# Antibody substitutions against a Cellulomonas DUF306 protein

The target is a DUF306 domain-containing protein from Cellulomonas, possibly a single domain of it, and the binder is an antibody Fv. All structures and binding outcomes here are computed, and none is measured.

Target sequence: MVDLGGTWRFETLGGADLPPQVRQAPWLTFDGDGQVYGLAGVNRVRGTWQLAGEDLTFGPVVSTLMAGPDEAMACERQVLDLLSQPLRARSDGERLDLAGGGEARATLVRDDRAADEPT

Starting design: VH: QVQLVQSGAEVKKPGSSVKVSCKASGGSFSRAVIGWVRQAPGQGLEWVGSVLPLYGEPNYARKFQGRVTITADKSSNIAYMELTSLRFEDTAVYYCARENRYIYDPEERITEDSEEVWGQGTTVTVSS VL: QSALTQPPSASGSPGQSVTISCTGTYNNKKYGDLVSWYQQHAGKVPKLMIFEVNQRQSGVPDRFSGSKSGNTASLTVSGLQAEDEADYYCSSFNFPKMVAVFGGGTKLTVL

The two are predicted to dock like this:
């Protein structure tokens, strides 16, 4: 039902806009072969995903552990926390809303160019 | 800092088995991927398999399926690779590597740098 | 598992650029983005240079870069220096299965 396929750039995390100090917005690509991967903040991430209706779940998520600016690391923790729990996913095709337990939430926009940014 | 120290050189007869150890010190062991790669004299690199110590789940190259067993002991931070039914062609240097990928855990924050680290290699010689 | 084909040798003069290819029957949709490049000097352990096609490992100079087009990944070494003389291996990693394969290696000679 929800079509997650493609690349999505984060706009908000936990209901707040990304800090202006974050030079490269986090992004995720949902692949048709069941892989999800992207940039959580400083580090690249990869895992598996499954979608049943609006119920989005993930397998174990792997990442690298490079250090970076505090603001980007804080965004990264929020992204990784989202990927570590079940989420409700809702989309109109151009925007994606993710909601987890407690205050875990994010909004994303479809952006095919996000994955092309240099490191 | 992360270091991987492997067991010493082995000389084995055809048909026997060898078990190489790889002890990690510093950094995360249980949530990292530990890979095994070999290199025969004058030859290229060959992936043997890997293990994810947290789950104890090994993965093997098809060529070694049925002859290799890769395990990890989280309590001692040691990974093992055992190769059975040794042949002359198994003569090689066997390396372990801690890959730059980690299982994320929101309850346990890892703060060390994530560079890929290789052990020094273990020479296994198969001769009659 | 897929085979990866590299040229057995490559060469260049100091200051030039050299590109090493790695061609395989990738499952391009599943693990084409997990190509890595390793450098191995004679008698030394291999060193990861590039992962995920074009991501430089910490400490690797900018003159090493990676790219992929179709079934071919490429390592480019620009501003060639004498210490770049080494063997170079590509590898491909299938993340869902957690299995990998190496190419046959390329001996890079600096003239």
């Amino acid at each position: 039902m929800v079509d997650l396929g493609g690349t999505w750039r984060f706009e908000t995390l936990g209901g707040a806009d990304l800090p202006p100090q974050v030079r490269q917005a986090p992004w995720l690509t949902f692949d048709g072969d069941g892989q999800v991967y992207g940039l959580a903040g400083v580090n690249r991430v990869r895992g598996t995903w499954q979608l049943a209706g609006e119920d989005l779940t993930f397998g174990p998520v792997v990442s690298t552990l490079m250090a970076g600016p505090d603001e980007a690391m804080a965004c990264e923790r929020q992204v990784l926390d989202l990927l570590s729990q079940p989420l409700r996913a809702r989309s109109d095709g151009e925007r994606l809303d993710l909601a987890g337990g407690g205050e875990a939430r994010a909004t994303l926009v479809r952006d095919d160019r996000a994955a092309d940014e240099p490191t | 800092q992360v270091q991987l120290v492997q067991s010493g050189a082995e000389v084995k007869k055809p048909g026997s088995s060898v078990k190489v150890s790889c002890k990690a010190s510093g950094g995360s062991f249980s949530r990292a991927v530990i890979g095994w790669v070999r290199q025969a004299p004058g030859q290229g690199l060959e992936w043997v398999g890997s293990v994810l110590p947290l789950y104890g789940e090994p993965n093997y190259a098809r060529k070694f399926q049925g002859r290799v067993t890769i395990t990890a002991d989280k309590s001692s931070n040691i990974a093992y690779m055992e190769l059975t039914s040794l042949r002359f062609e198994d003569t090689a240097v066997y390396y372990c590597a801690r890959e730059n990928r980690y299982i994320y855990d929101p309850e346990e924050r890892i703060t060390e740098d994530s560079e890929e680290v290789w052990g020094q290699g273990t020479t296994v010689t198969v001769s009659s | 598992q897929s085979a990866l084909t590299q040229p057995p040798s490559a060469s260049g003069s100091p200051g030039q650029s050299v590109t090493i290819s790695c061609t395989g029957t990738y499952n391009n949709k599943k693990y084409g983005d997990l190509v890595s490049w390793y450098q191995q000097h004679a008698g030394k352990v291999p060193k990861l240079m590039i992962f995920e096609v074009n991501q430089r490992q910490s400490g690797v100079p900018d003159r090493f870069s990676g790219s992929k087009s179709g079934n071919t990944a490429s390592l480019t070494v620009s501003g060639l220096q004498a210490e770049d003389e080494a063997d170079y291996y590509c590898s491909s990693f299938n993340f869902p299965k957690m299995v990998a394969v190496f190419g046959g290696g390329t001996k890079l000679t600096v003239l």

Numbering is sequential along each chain, not by an antibody scheme.

CDR-H3 lies along a target loop, with backbone hydrogen bonds from heavy-chain Tyr102 to target Ser63 and from heavy-chain Tyr104 to target Val61. Tyr104 also reaches a target helix, packing against Leu80 and Ser84 and hydrogen-bonding to Asp81. Other heavy-chain residues cover target Pro60, Val62 and Leu65, while the light chain meets target Gln35, Arg46, Gly47 and Val62.

## Candidate 1

Heavy-chain Y104F with light-chain P96S is predicted to be deleterious. No reliable pose emerges, so the new contacts are unknown. Phenylalanine lacks the hydroxyl suited to bonding with target Asp81, and serine loosens CDR-L3 where proline rested on target Gln35. Either could matter, and the starting design remains the running best.

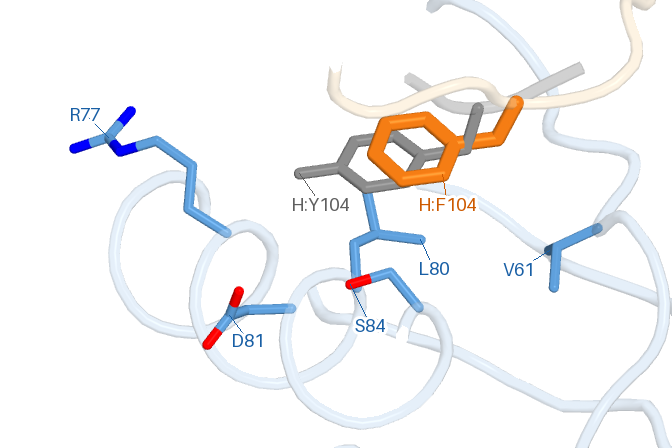
Heavy-chain Y104F near target Val61, Leu80 and Asp81, with the old side chain gray, the new one orange and target residues blue. Here and below, any dashes link polar atoms that lie close in one sampled model; the description keeps to bonds found in a majority of the models.

## Candidate 2

Heavy-chain I103V and light-chain Y31K give a predicted gain. The smaller valine only grazes target Val62, where isoleucine packed. In CDR-L1, lysine trades tyrosine's faint contact with target Gln35 for a salt bridge to target Asp31, and light-chain Gln55 gains packing against target Met66. The charge pair is a plausible cause, though it is not tested alone. Both substitutions carry forward.

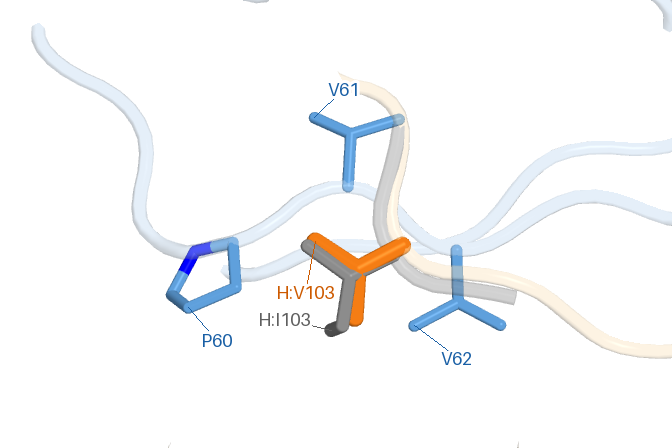
Heavy-chain I103V beside target Pro60, Val61 and Val62.

## Candidate 3

Light-chain V53T with light-chain P96V is predicted to be neutral. Neither residue at CDR-L2 position 53 holds a steady target contact. Valine at 96 preserves proline's packing against target Gln35, although the backbone hydrogen bond to target Arg46 disappears. Proline therefore seems replaceable in this setting. The running best is unchanged.

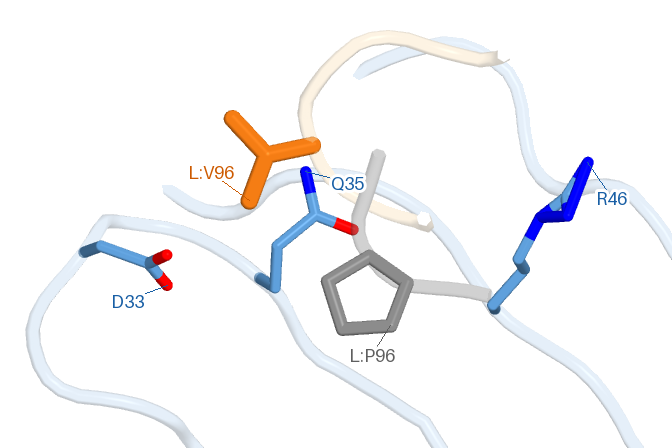
Light-chain P96V with target Asp33, Gln35 and Arg46.

## Candidate 4

With heavy-chain Y104G and E112M, the modelled interface deteriorates. Glycine keeps the backbone bond to target Val61 but gives up the contacts with target Leu80, Asp81 and Ser84, and the pose shifts. Methionine, like glutamate, only brushes target Leu65. New light-chain contacts do not compensate, suggesting that tyrosine's reach to the helix matters. Neither substitution is kept.

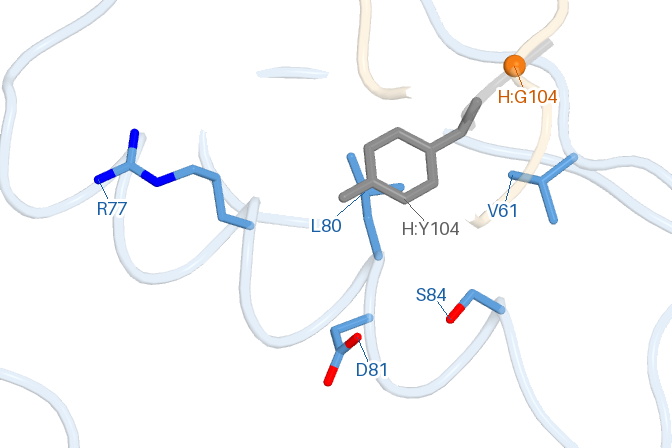
Heavy-chain Y104G with target Val61, Leu80, Asp81 and Ser84.

## Candidate 5

Light-chain G32Y and E52W bring a large predicted loss. Glycine sat at the edge of target Tyr37 and glutamate lay against target Arg44; with the two aromatics, no dependable pose is found. Crowding, a distorted CDR-L1 or removal of an acid beside arginine could each contribute. The running best stands.

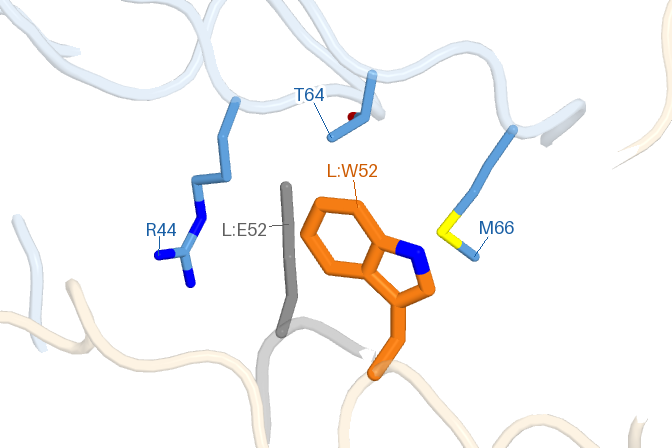
Light-chain E52W near target Arg44, Thr64 and Met66.

## Candidate 6

For heavy-chain R101I and I110Y, affinity is expected to stay about the same. Old and new side chains alike merely skim the target loop, position 101 at Val62 to Thr64 and position 110 at Leu65. Light-chain contacts appear at target Ser63 and Thr64 while heavy-chain packing on target Ser84 disappears, possibly an even trade. The pair is dropped.

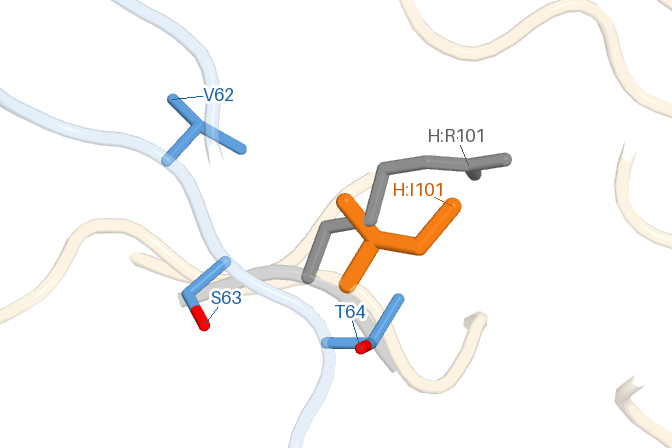
Heavy-chain R101I alongside target Val62, Ser63 and Thr64.

## Candidate 7

Light-chain K29D with light-chain F95L is expected to enhance affinity greatly. Lysine had no steady contact, and aspartate only just reaches target Asp116. In CDR-L3, phenylalanine lay across target Arg44, Val45 and Arg46, whereas leucine meets target Tyr37 and Arg46. Heavy-chain Arg101 gains target Thr64, and heavy-chain Tyr104 loses target Ser84. Leucine may fit these strands more easily, but the contacts do not explain so large a gain. This becomes the running best.

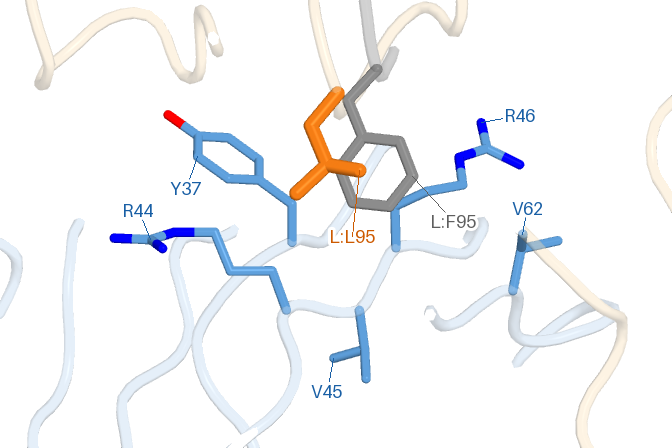
Light-chain F95L with target Tyr37, Arg44, Val45 and Arg46.

## Candidate 8

The modelled interface deteriorates sharply with light-chain E52L and L95H. Leucine at 52 packs against target Arg44 and Met66, which glutamate only grazed, but offers arginine no opposite charge. Histidine at 95 loses leucine's packing on target Tyr37 and Arg46, showing only a backbone hydrogen bond to the latter. The strands may prefer nonpolar cover from position 95, although either substitution could be responsible. Both are discarded.

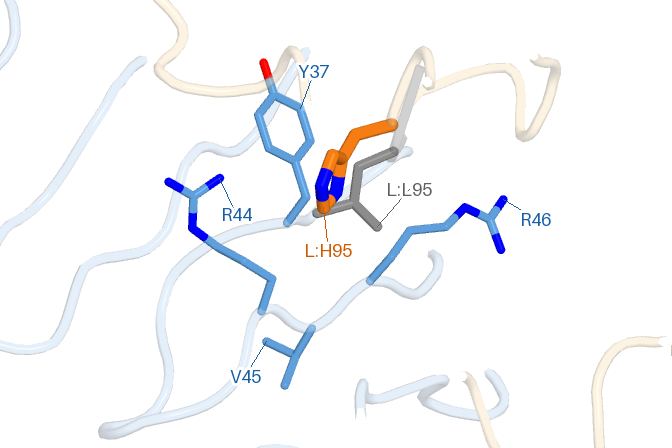
Light-chain L95H with target Tyr37, Arg44, Val45 and Arg46.

## Candidate 9

Heavy-chain L52I and Y55D, both in CDR-H2, are predicted to be beneficial. Isoleucine touches target Val62 more lightly than leucine did, and aspartate retains tyrosine's contact with target Pro60. Heavy-chain Leu54 and Val103 now pack on that proline too, perhaps because a smaller neighbor lets them approach. Heavy-chain Arg109 also ceases to sit near the like-charged target Arg77. Despite lost contacts at target Tyr37 and Thr64, both substitutions join the running best.

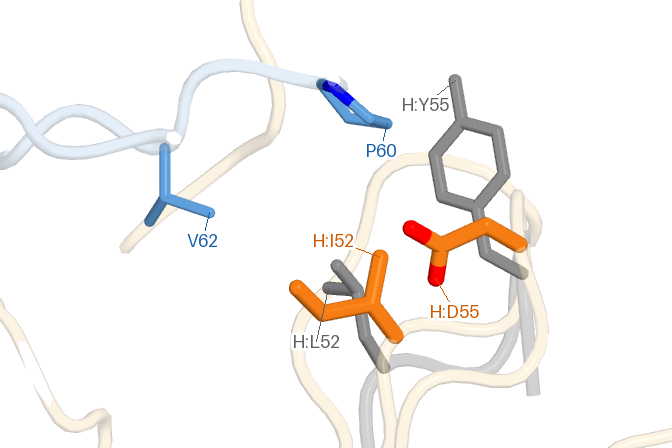
Heavy-chain Y55D and L52I beside target Pro60 and Val62.

## Candidate 10

Heavy-chain R101L with heavy-chain I110P yields no clear predicted change. Leucine packs on target Val62 and Thr64, which arginine only skimmed, but proline loosens the contact isoleucine made with target Leu65. Heavy-chain Arg109 again approaches target Arg77. Added packing and repulsion may cancel, and the running best holds.

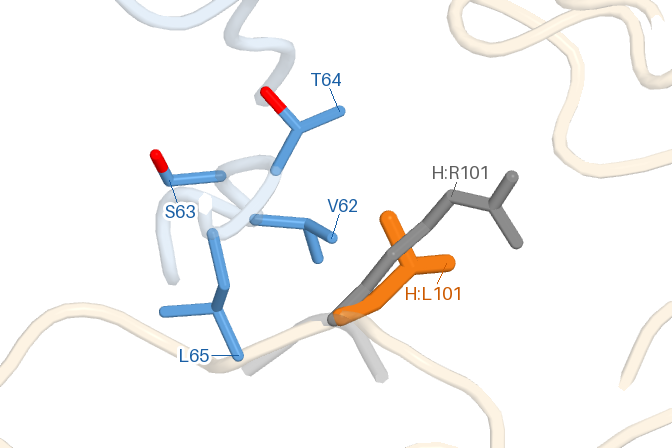
Heavy-chain R101L along target Val62, Ser63, Thr64 and Leu65.

## Candidate 11

Heavy-chain N100R and light-chain M98L are expected to reduce affinity severely. Asparagine in CDR-H3 was marginal to target Leu65, while methionine in CDR-L3 spanned target Arg46 and Val62. Branched leucine may not reproduce that flexible reach, or arginine may be hard to accommodate; without a trustworthy pose, the cause is open. Neither carries forward.

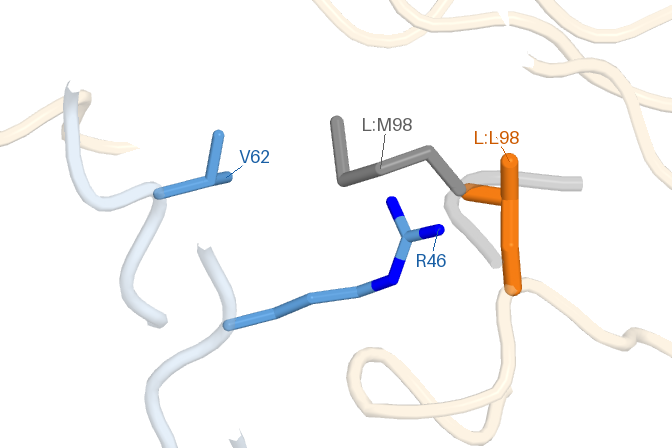
Light-chain M98L near target Arg46 and Val62.

## Candidate 12

A large predicted loss follows heavy-chain Y102N and light-chain K97P. Asparagine keeps the backbone bond to target Ser63 and contact with target Leu65, but loses tyrosine's packing on Ser63. Proline removes lysine's salt bridge to target Asp33 and may constrain CDR-L3. The pose shifts, and light-chain Glu52 leaves target Thr64 and Met66. Both substitutions plausibly contribute, and neither is retained.

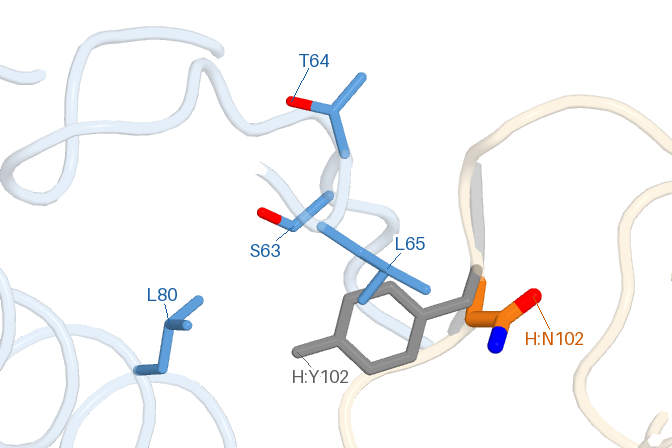
Heavy-chain Y102N with target Ser63, Thr64, Leu65 and Leu80.

## Candidate 13

Heavy-chain N100R, this time with light-chain K30R, is predicted to be neutral. Arginine at 100 hydrogen-bonds to the backbone of target Leu65, which asparagine only brushed. Lysine at 30 grazed target Glu117; arginine instead packs on target Thr7, Trp27 and Ala114 and pairs with target Asp111. Light-chain Lys31 loses target Ala115. The added contacts bring no net predicted benefit, so the running best stays. Tolerance of N100R here points toward M98L as the problem in candidate 11, unless K30R compensates.

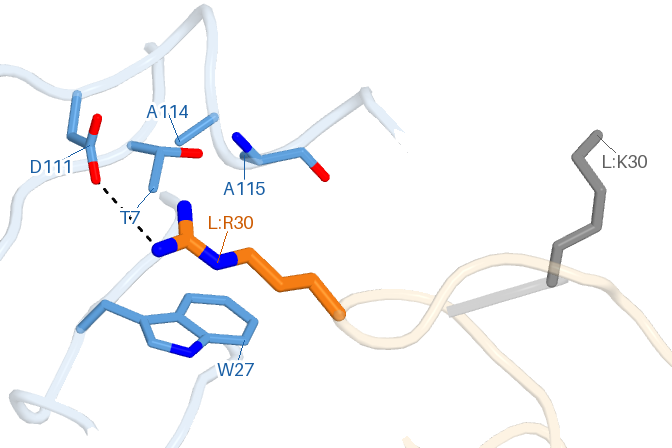
Light-chain K30R with target Thr7, Trp27, Asp111 and Ala114, the old binder laid onto the new pose.

## Candidate 14

Heavy-chain Y102I with light-chain L95W is predicted to be deleterious. Like asparagine, isoleucine retains the backbone bond to target Ser63 but not the packing against it. Leucine at 95 now covers target Arg44 to Arg46; tryptophan adds target Val62 to Thr64, while light-chain Glu52 loses Thr64. The missing tyrosine ring or the added bulk may outweigh this broader contact. The pair is not kept.

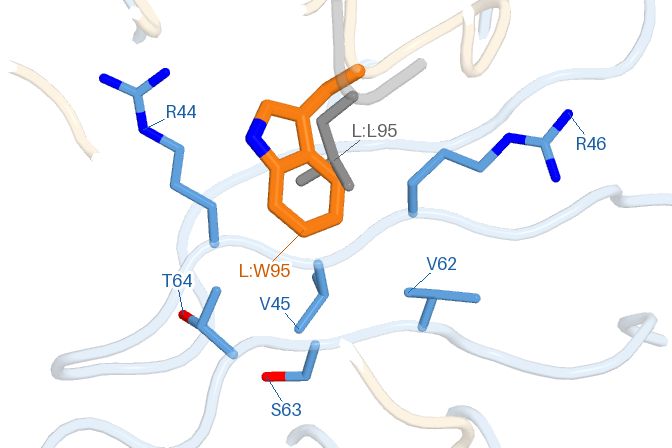
Light-chain L95W with target Arg44 to Arg46 and Val62 to Thr64.

## What the target wants

Candidate 9 is the overall best, a large predicted gain over the start with a confidently modelled interface. It carries heavy-chain L52I, Y55D and I103V and light-chain K29D, Y31K and F95L.

Final design: VH: QVQLVQSGAEVKKPGSSVKVSCKASGGSFSRAVIGWVRQAPGQGLEWVGSVIPLDGEPNYARKFQGRVTITADKSSNIAYMELTSLRFEDTAVYYCARENRYVYDPEERITEDSEEVWGQGTTVTVSS VL: QSALTQPPSASGSPGQSVTISCTGTYNNDKKGDLVSWYQQHAGKVPKLMIFEVNQRQSGVPDRFSGSKSGNTASLTVSGLQAEDEADYYCSSFNLPKMVAVFGGGTKLTVL

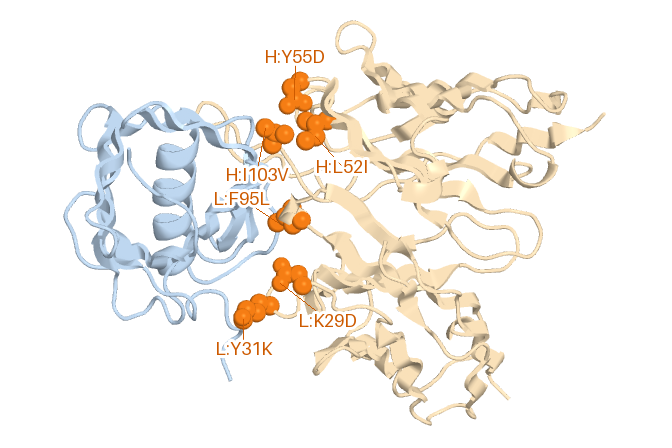
The final complex, target pale blue and binder pale orange, with side chains that differ from the start as orange spheres.

Because substitutions came in pairs, individual preferences are inferences. The predictions favor CDR-H3 backbone pairing with target Val61 and Ser63, supported by heavy-chain Tyr102 covering target Ser63 and Leu65 and heavy-chain Tyr104 reaching target Leu80 and Asp81. They also favor compact packing around target Pro60 by heavy-chain Leu54, Asp55 and Val103.

On the light chain, the favored side chains are a medium-sized nonpolar Leu95 over target Arg44 to Arg46, a flexible Met98 between target Arg46 and Val62, and a positive Lys97 opposite target Asp33. Glu52 sits against target Thr64 and Met66. Lys31 also belongs to the favored design, though it ends up against target Ala115 without its earlier salt bridge.

The predictions argue against replacing either heavy-chain tyrosine, removing light-chain Lys97, putting histidine or tryptophan at light-chain 95, or adding large aromatics at light-chain 32 and 52 together. Extra contacts alone do not ensure a predicted gain.